A phenylalanine on a loop of the target, a thioredoxin from the Terrabacteria group, lies against leucine and tyrosine side chains of the starting design, a 65-residue helical minibinder. All structures and outcomes described here are computed predictions, and none has been checked by experiment.

Target sequence: MNFINSKSDIEELINNNKIVLLYFGSNNCNVCTAMKPKVKEILEEFPKIKSVQIDVEKSLEISASYEIFTIPAILVFIEGKEIIREARYISIQNLREKIDRYYNMIFD

Starting binder sequence: QTFSPEQRAELRSLLEFLLKGKSPEVIERKVEEVEEAAADGLETPEQQLDRARKYKAIKERKENQ

Co-folded model of the target and the binder:
């Protein structure tokens, strides 16, 4: 999951791909360190999803524009629209189930 | 960790500025979400306040252009 630090590049990614996942975290966040491998496992199940990670401490303008007040946070955009927003206590099973439903609707 | 009364007052003030145009209910819900993250140990109140202060500084610079 590549880092991204340009708002215009994020917008291009969202507008040119059917499903995009944004992961917001920081090196100073122990829960983020534990959560990221679990998100990577989900993404392996759904290989057509484009994903990037944002370091909220290094990319403050991006995290501010997406109103990310707590981390970890996950936004999923489907056909250019924000459909899923999870933060704080993220249930990996619930996230996976939501993604699975939209993925099958889009790529089935 | 929990927010002191002073930290909570600052958090609310920052979120009122950052979420200008949202209803009071939306702003209060965001205050509660941030407090719950600190209570869950995800980030400390001071980490959250530091980031929100930086967000405000960015927004003020853009408004003053």
């Amino acid at each position: 999951m590549n880092f991204i630090n340009s708002k215009s590049d994020i917008e291009e990614l969202i507008n040119n791909n059917k499903i995009v996942l944004l992961y917001f975290g920081s090196n100073n966040c122990n829960v983020c360190t534990a959560m990221k491998p679990k998100v990577k496992e989900i993404l392996e199940e759904f290989p057509k999803i484009k994903s990037v990670q944002i370091d909220v401490e290094k990319s403050l303008e991006i995290s501010a524009s997406y109103e990310i007040f707590t981390i970890p946070a996950i936004l999923v955009f489907i056909e250019g629209k924000e459909i899923i927003r999870e933060a704080r206590y993220i249930s990996i099973q619930n996230l996976r189930e939501k993604i699975d439903r939209y993925y099958n609707m889009i790529f089935d | 960790q929990t927010f002191s009364p002073e930290q909570r007052a600052e958090l609310r003030s920052l979120l009122e500025f950052l979420l200008k145009g949202k209803s009071p209910e939306v702003i209060e819900r965001k205050v509660e979400e941030v407090e719950e993250a600190a209570a869950d140990g995800l980030e400390t109140p001071e980490q959250q306040l530091d980031r929100a202060r930086k967000y405000k500084a960015i927004k003020e610079r853009k408004e003053n252009q």

That phenylalanine, F69, meets binder L15, L18 and L19 in helix 1 and Y55 in helix 3. Binder helix 2 runs past target T70 and R88, while helix 3 covers the stretch from target V56 to A64. Each step makes a substitution in the parent sequence, meaning the best binder so far, and is judged against it.

## Step 1: L42→F

Binder L42, in the loop after helix 2, rests against target V31 and R88. With phenylalanine here, predicted affinity is higher, and the variant becomes the parent sequence.

The ring keeps both contacts and also reaches target P72 and Y89, which suggests that it fills a patch leucine only partly covers. Nearby, binder D40 gains a hydrogen bond to target Y89, and binder E33 replaces E36 in packing against target R88. Binder L19 loses touch with target E67.

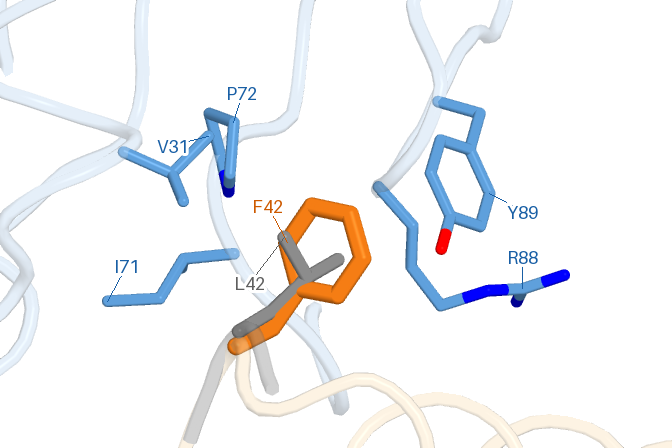
L42→F among target V31, I71, P72, R88 and Y89, with the old side chain in gray, the new one in orange and target residues in blue. In every panel, a dashed line is a polar contact in that particular model; the discussion ignores those that don't recur across predictions.

## Step 2: K22→R

Binder K22, in the loop after helix 1, forms a salt bridge with target E67. Arginine is predicted to bind about as well, so the parent keeps lysine. The salt bridge persists, and either positive side chain seems able to serve this glutamate.

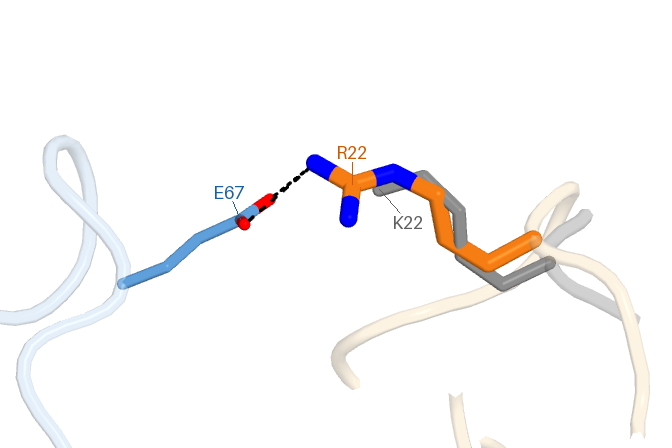
K22→R beside target E67.

## Step 3: S4→T

Binder S4 lies in the N-terminal loop, with no lasting target contact. Predicted affinity is essentially unchanged, and serine stays. Threonine also stays clear of the target, and a lost packing contact between binder Y55 and target I68 carries no evident cost.

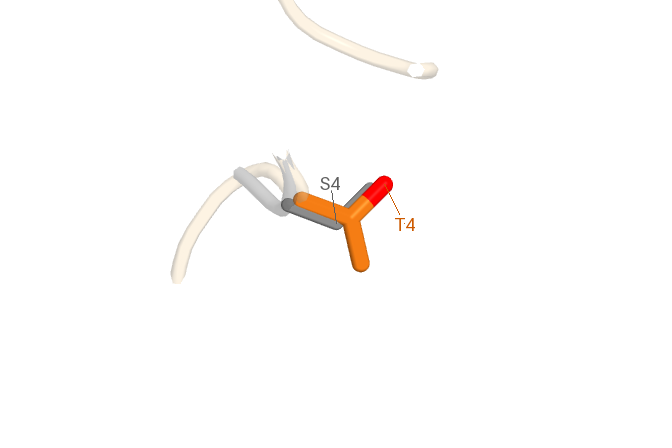
S4→T, with no target residue near enough to show.

## Step 4: Q1→S

The binder's first residue, Q1, does not engage the target. The predicted effect of serine is neutral, and it is not adopted. It forms no stable contact either, probably because this end of the chain is outside the interface.

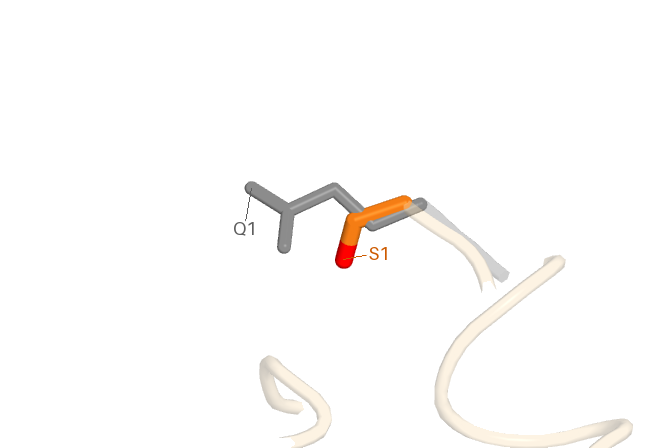
Q1→S, with no target residue in range.

## Step 5: K30→A

In the parent sequence, K30 of binder helix 2 leans on target F69. The alanine variant is predicted to bind worse and is dropped. Alanine no longer reaches the target, suggesting that the hydrocarbon part of lysine gives the aromatic ring useful cover.

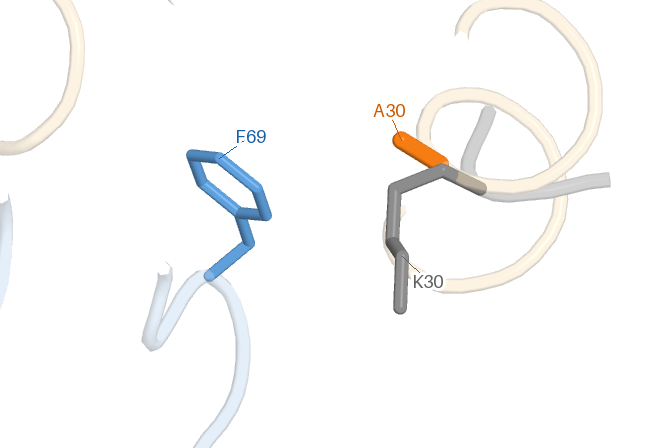
K30→A next to target F69.

## Step 6: A37→I

Binder A37, in helix 2, sits against target T70 and R88. Isoleucine is predicted to destabilize the complex severely, and alanine remains.

The variant cannot be placed reliably on the target, so its contacts are unknown. A plausible inference is that a branched side chain does not fit where a methyl group lets the helix approach closely.

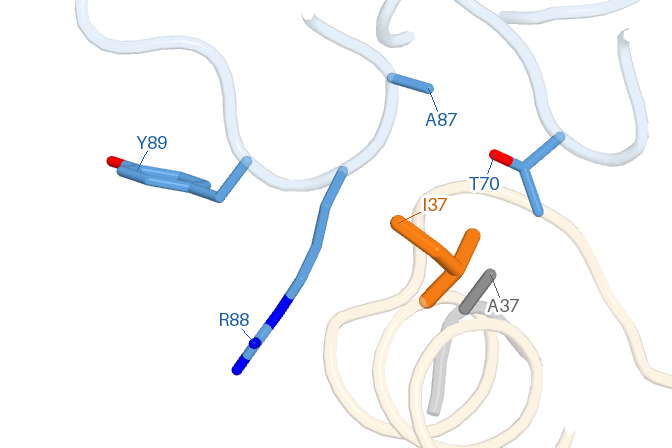
A37→I with target T70, A87, R88 and Y89.

## Step 7: Y55→F

Y55 in binder helix 3 touches target L60, S63, A64, I68 and F69, and hydrogen-bonds to S63 and the backbone of I68. Predicted affinity is much lower with phenylalanine, so the parent retains tyrosine.

Both hydrogen bonds disappear, and the ring holds on to A64 alone, although binder L19 regains target E67. Since the two side chains differ only by a hydroxyl, that group probably anchors the ring where it can pack broadly.

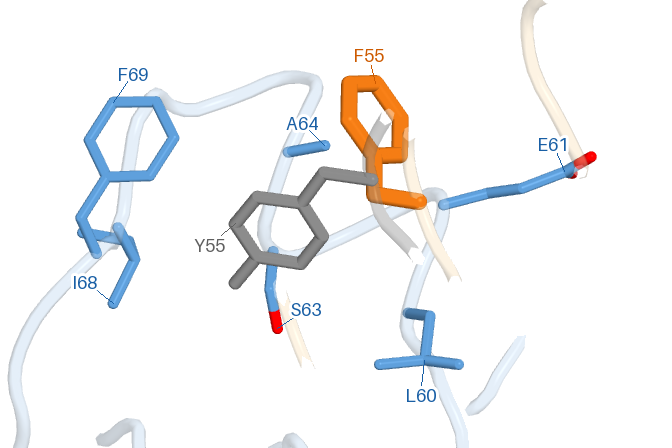
Y55→F amid target L60, E61, S63, A64, I68 and F69.

## Step 8: E33→F

Binder E33, in helix 2, lies along target R88. The predicted effect of phenylalanine is strongly negative, and the substitution is discarded.

The new residue touches target T70, A87 and R88 and makes a backbone hydrogen bond with R88. Across the interface, however, binder K62 loses its packing and salt bridge with target E61. The ring may shift the binder, or the negative charge near R88 may be missed; the local contacts alone do not explain the drop.

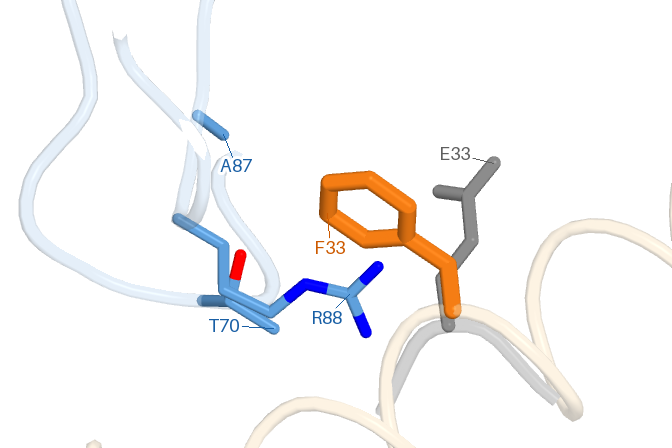
E33→F facing target T70, A87 and R88.

## Step 9: V34→E

V34 in binder helix 2 is in contact with target T70. The glutamate variant is predicted to bind far worse, leaving the parent as it is.

Glutamate hydrogen-bonds to T70, and binder E33 gains a backbone hydrogen bond with target R88. Meanwhile, binder E36 loses its salt bridge to R88, and binder A37 and R51 part from target T70 and V56, respectively. A longer, charged side chain appears to disturb the close fit around it.

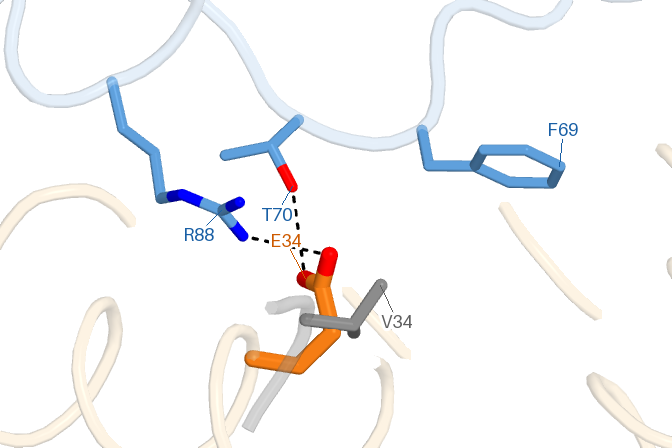
V34→E near target F69, T70 and R88.

## Step 10: D40→V

At the end of binder helix 2, D40 both touches and hydrogen-bonds to target Y89. Valine lowers predicted affinity and is not carried forward.

It still touches Y89, but the hydrogen bond is gone and binder F42 also loses contact with that ring. Aspartate may therefore help hold Y89 against F42. Gains elsewhere, binder L19 on target E67 and a hydrogen bond from binder E43 to the target I71 backbone, do not compensate.

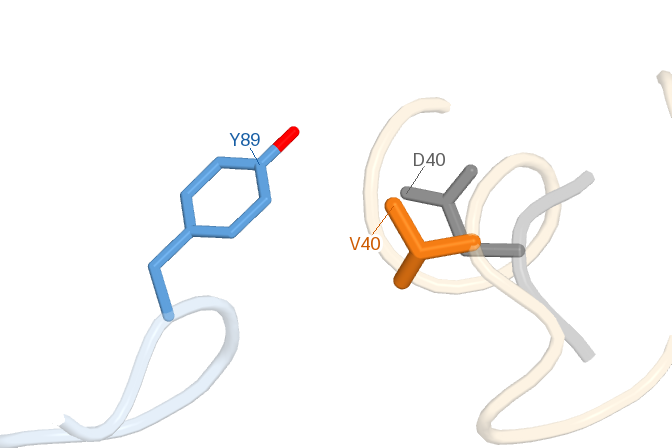
D40→V alongside target Y89.

## Step 11: A37→D

Binder A37, tucked against target T70 and R88, now becomes aspartate. This is predicted to destabilize the complex greatly, so the parent keeps alanine.

Aspartate preserves both contacts and adds a salt bridge to R88, which by itself would look favorable. Given that isoleucine also fares badly, the likeliest common cause is limited room, perhaps compounded here by the cost of partly burying a charge.

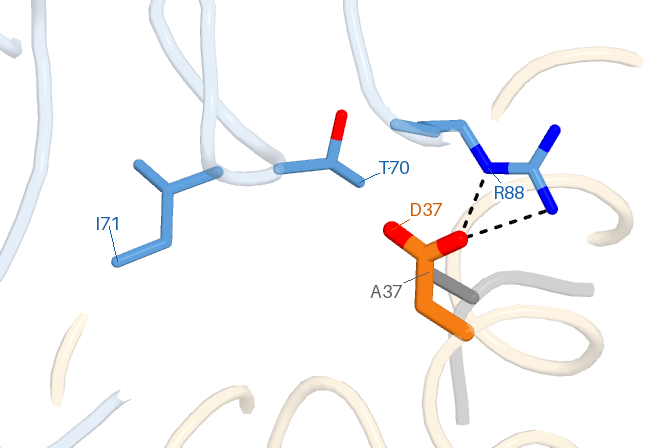
A37→D with target T70, I71 and R88.

## Step 12: Q48→L

Q48 in binder helix 3 only grazes target F69 and T70. Leucine is predicted to bind better, and it joins F42 in the parent sequence.

It settles against T70, whose methyl group plausibly suits a nonpolar neighbor. Binder L19 also regains target E67, and binder E43 hydrogen-bonds to the target I71 backbone. Both of these contacts appear with the unfavorable D40→V too, so they do not guarantee a gain.

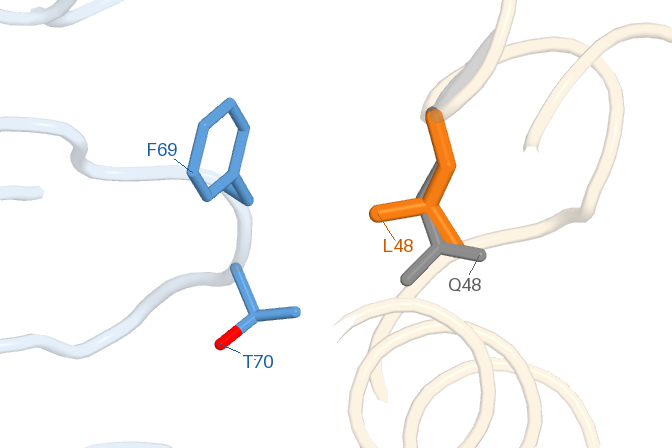
Q48→L beside target F69 and T70.

## Step 13: K54→A

Binder K54, in helix 3, rests on target L60. Predicted affinity hardly moves with alanine, and lysine is retained. Alanine still reaches L60, so the long side chain seems dispensable. The contact of binder L19 with target E67 and the salt bridge from binder R51 to target E57 both lapse without a clear penalty.

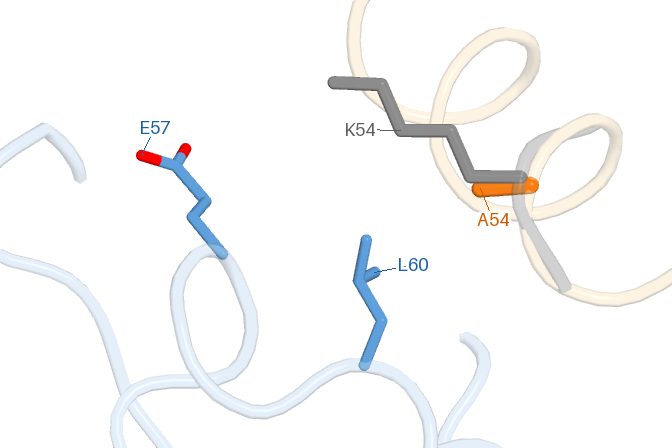
K54→A near target E57 and L60.

## Step 14: L18→I

L18 in binder helix 1 is one of the leucines around target F69. The predicted effect of isoleucine is negligible, and the parent is unchanged. The contact with F69 survives, suggesting that either hydrophobic shape will do at this position.

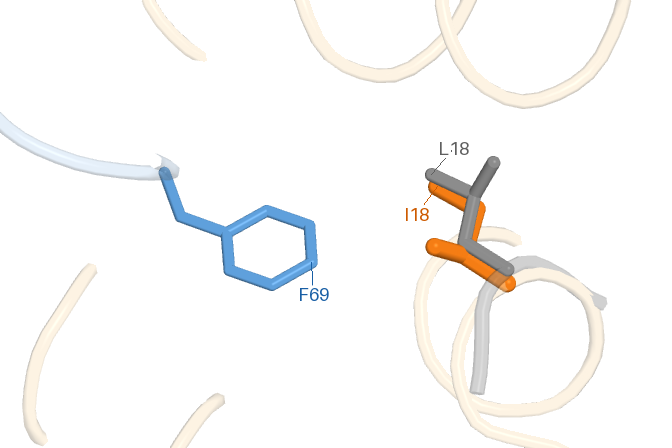
L18→I against target F69.

## Step 15: E63→L

Binder E63, near the end of helix 3, has no persistent partner on the target. Leucine is predicted neither to stabilize nor to destabilize the complex appreciably, and is not kept. It finds no partner either, which probably explains why the added hydrophobic surface brings nothing.

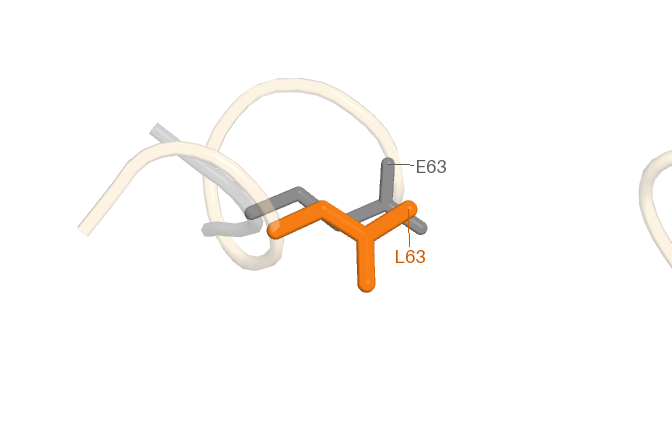
E63→L, with no target residue close enough to draw.

## Step 16: D50→S

D50 in binder helix 3 sits close to another negative residue, target E57. The serine variant is predicted to bind much like the parent, which keeps aspartate. Serine removes the like-charge pairing and makes no regular target contact. Any repulsion is presumably weak, perhaps screened by water.

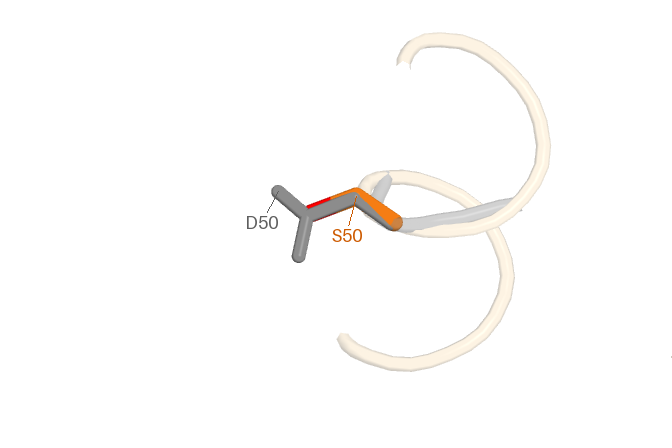
D50→S, with no target residue within drawing distance.

## Step 17: E43→D

Binder E43, in the loop before helix 3, lies against target I71 and hydrogen-bonds to its backbone, with the like charge of target E57 nearby. Predicted affinity is far lower with aspartate, so glutamate stays.

The shorter side chain only brushes I71 and loses the hydrogen bond. Binder V34 and L48 come away from target T70, and binder R51 trades packing on target V56 for F69. With charge unchanged, reach is the likely requirement.

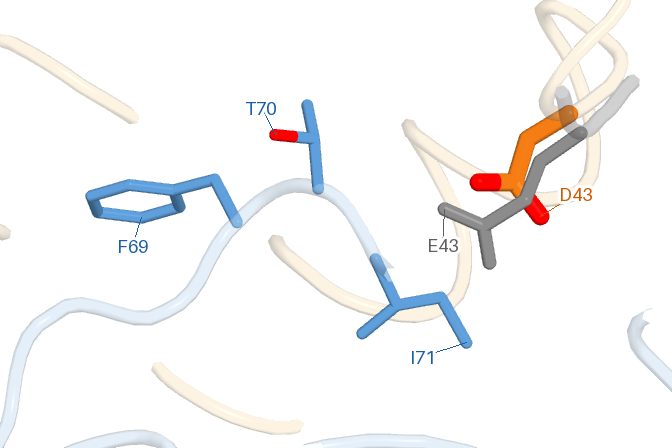
E43→D by target F69, T70 and I71.

## Step 18: R51→Q

R51 in binder helix 3 lies across target V56 and L60, forms a salt bridge with target E57 and hydrogen-bonds to the target F69 backbone. Glutamine has a large negative predicted effect and is rejected.

It makes only glancing contact with target V56, I68 and F69, and binder L48 loses target T70. Binder K30 comes near the like charge of target R85, while binder E33 gains a backbone hydrogen bond with target R88. Because the E57 salt bridge lapses harmlessly in step 13, arginine's packing and backbone hydrogen bond are probably the greater losses.

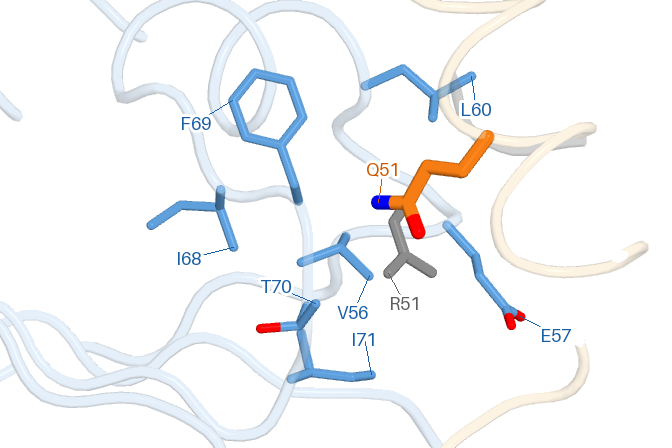
R51→Q among target V56, E57, L60, I68, F69, T70 and I71.

## The resulting design

The best design overall carries L42→F and Q48→L. It is predicted to bind far better than the starting sequence, and its interface is modelled with confidence.

Final binder sequence: QTFSPEQRAELRSLLEFLLKGKSPEVIERKVEEVEEAAADGFETPEQLLDRARKYKAIKERKENQ

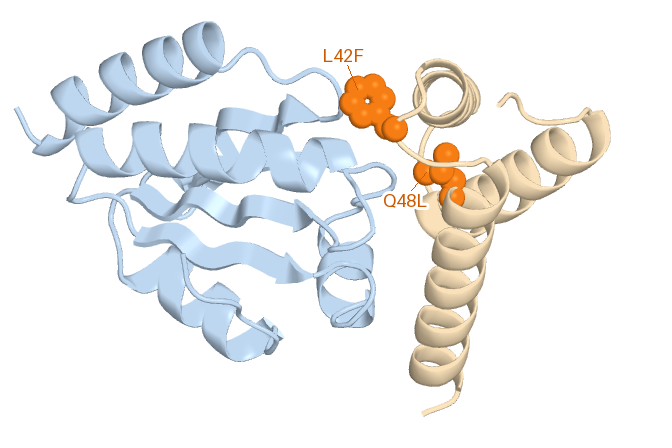
The whole final complex, with the target in pale blue, the binder in pale orange and the side chains from L42→F and Q48→L as orange spheres.

## What this target wants from a binder

The predictions favor side chains that hydrogen-bond to the backbone of the target loop from I68 to I71 while also packing against the target. Binder Y55 bonds to I68, R51 to F69 and E43 to I71. Even close substitutes, such as phenylalanine at 55 or aspartate at 43, sharply lower predicted affinity.

Around these anchors, the models favor nonpolar packing matched to the available space. That means an aromatic ring at binder position 42 for target V31, P72, R88 and Y89, and leucine at 48, valine at 34 and a small alanine at 37 for target T70. The helix 1 leucines cover target F69, with isoleucine tolerated at 18. Binder K30, E33 and the hydrogen-bonding D40 are each preferred to the replacement tried.

The predictions argue against bulk or charge at binder position 37, glutamate at 34 and a large ring at 33, even where these create new contacts. The substitutions tried at binder positions 1, 4, 22, 50, 54 and 63 make little difference to predicted binding, so these positions appear to offer more freedom.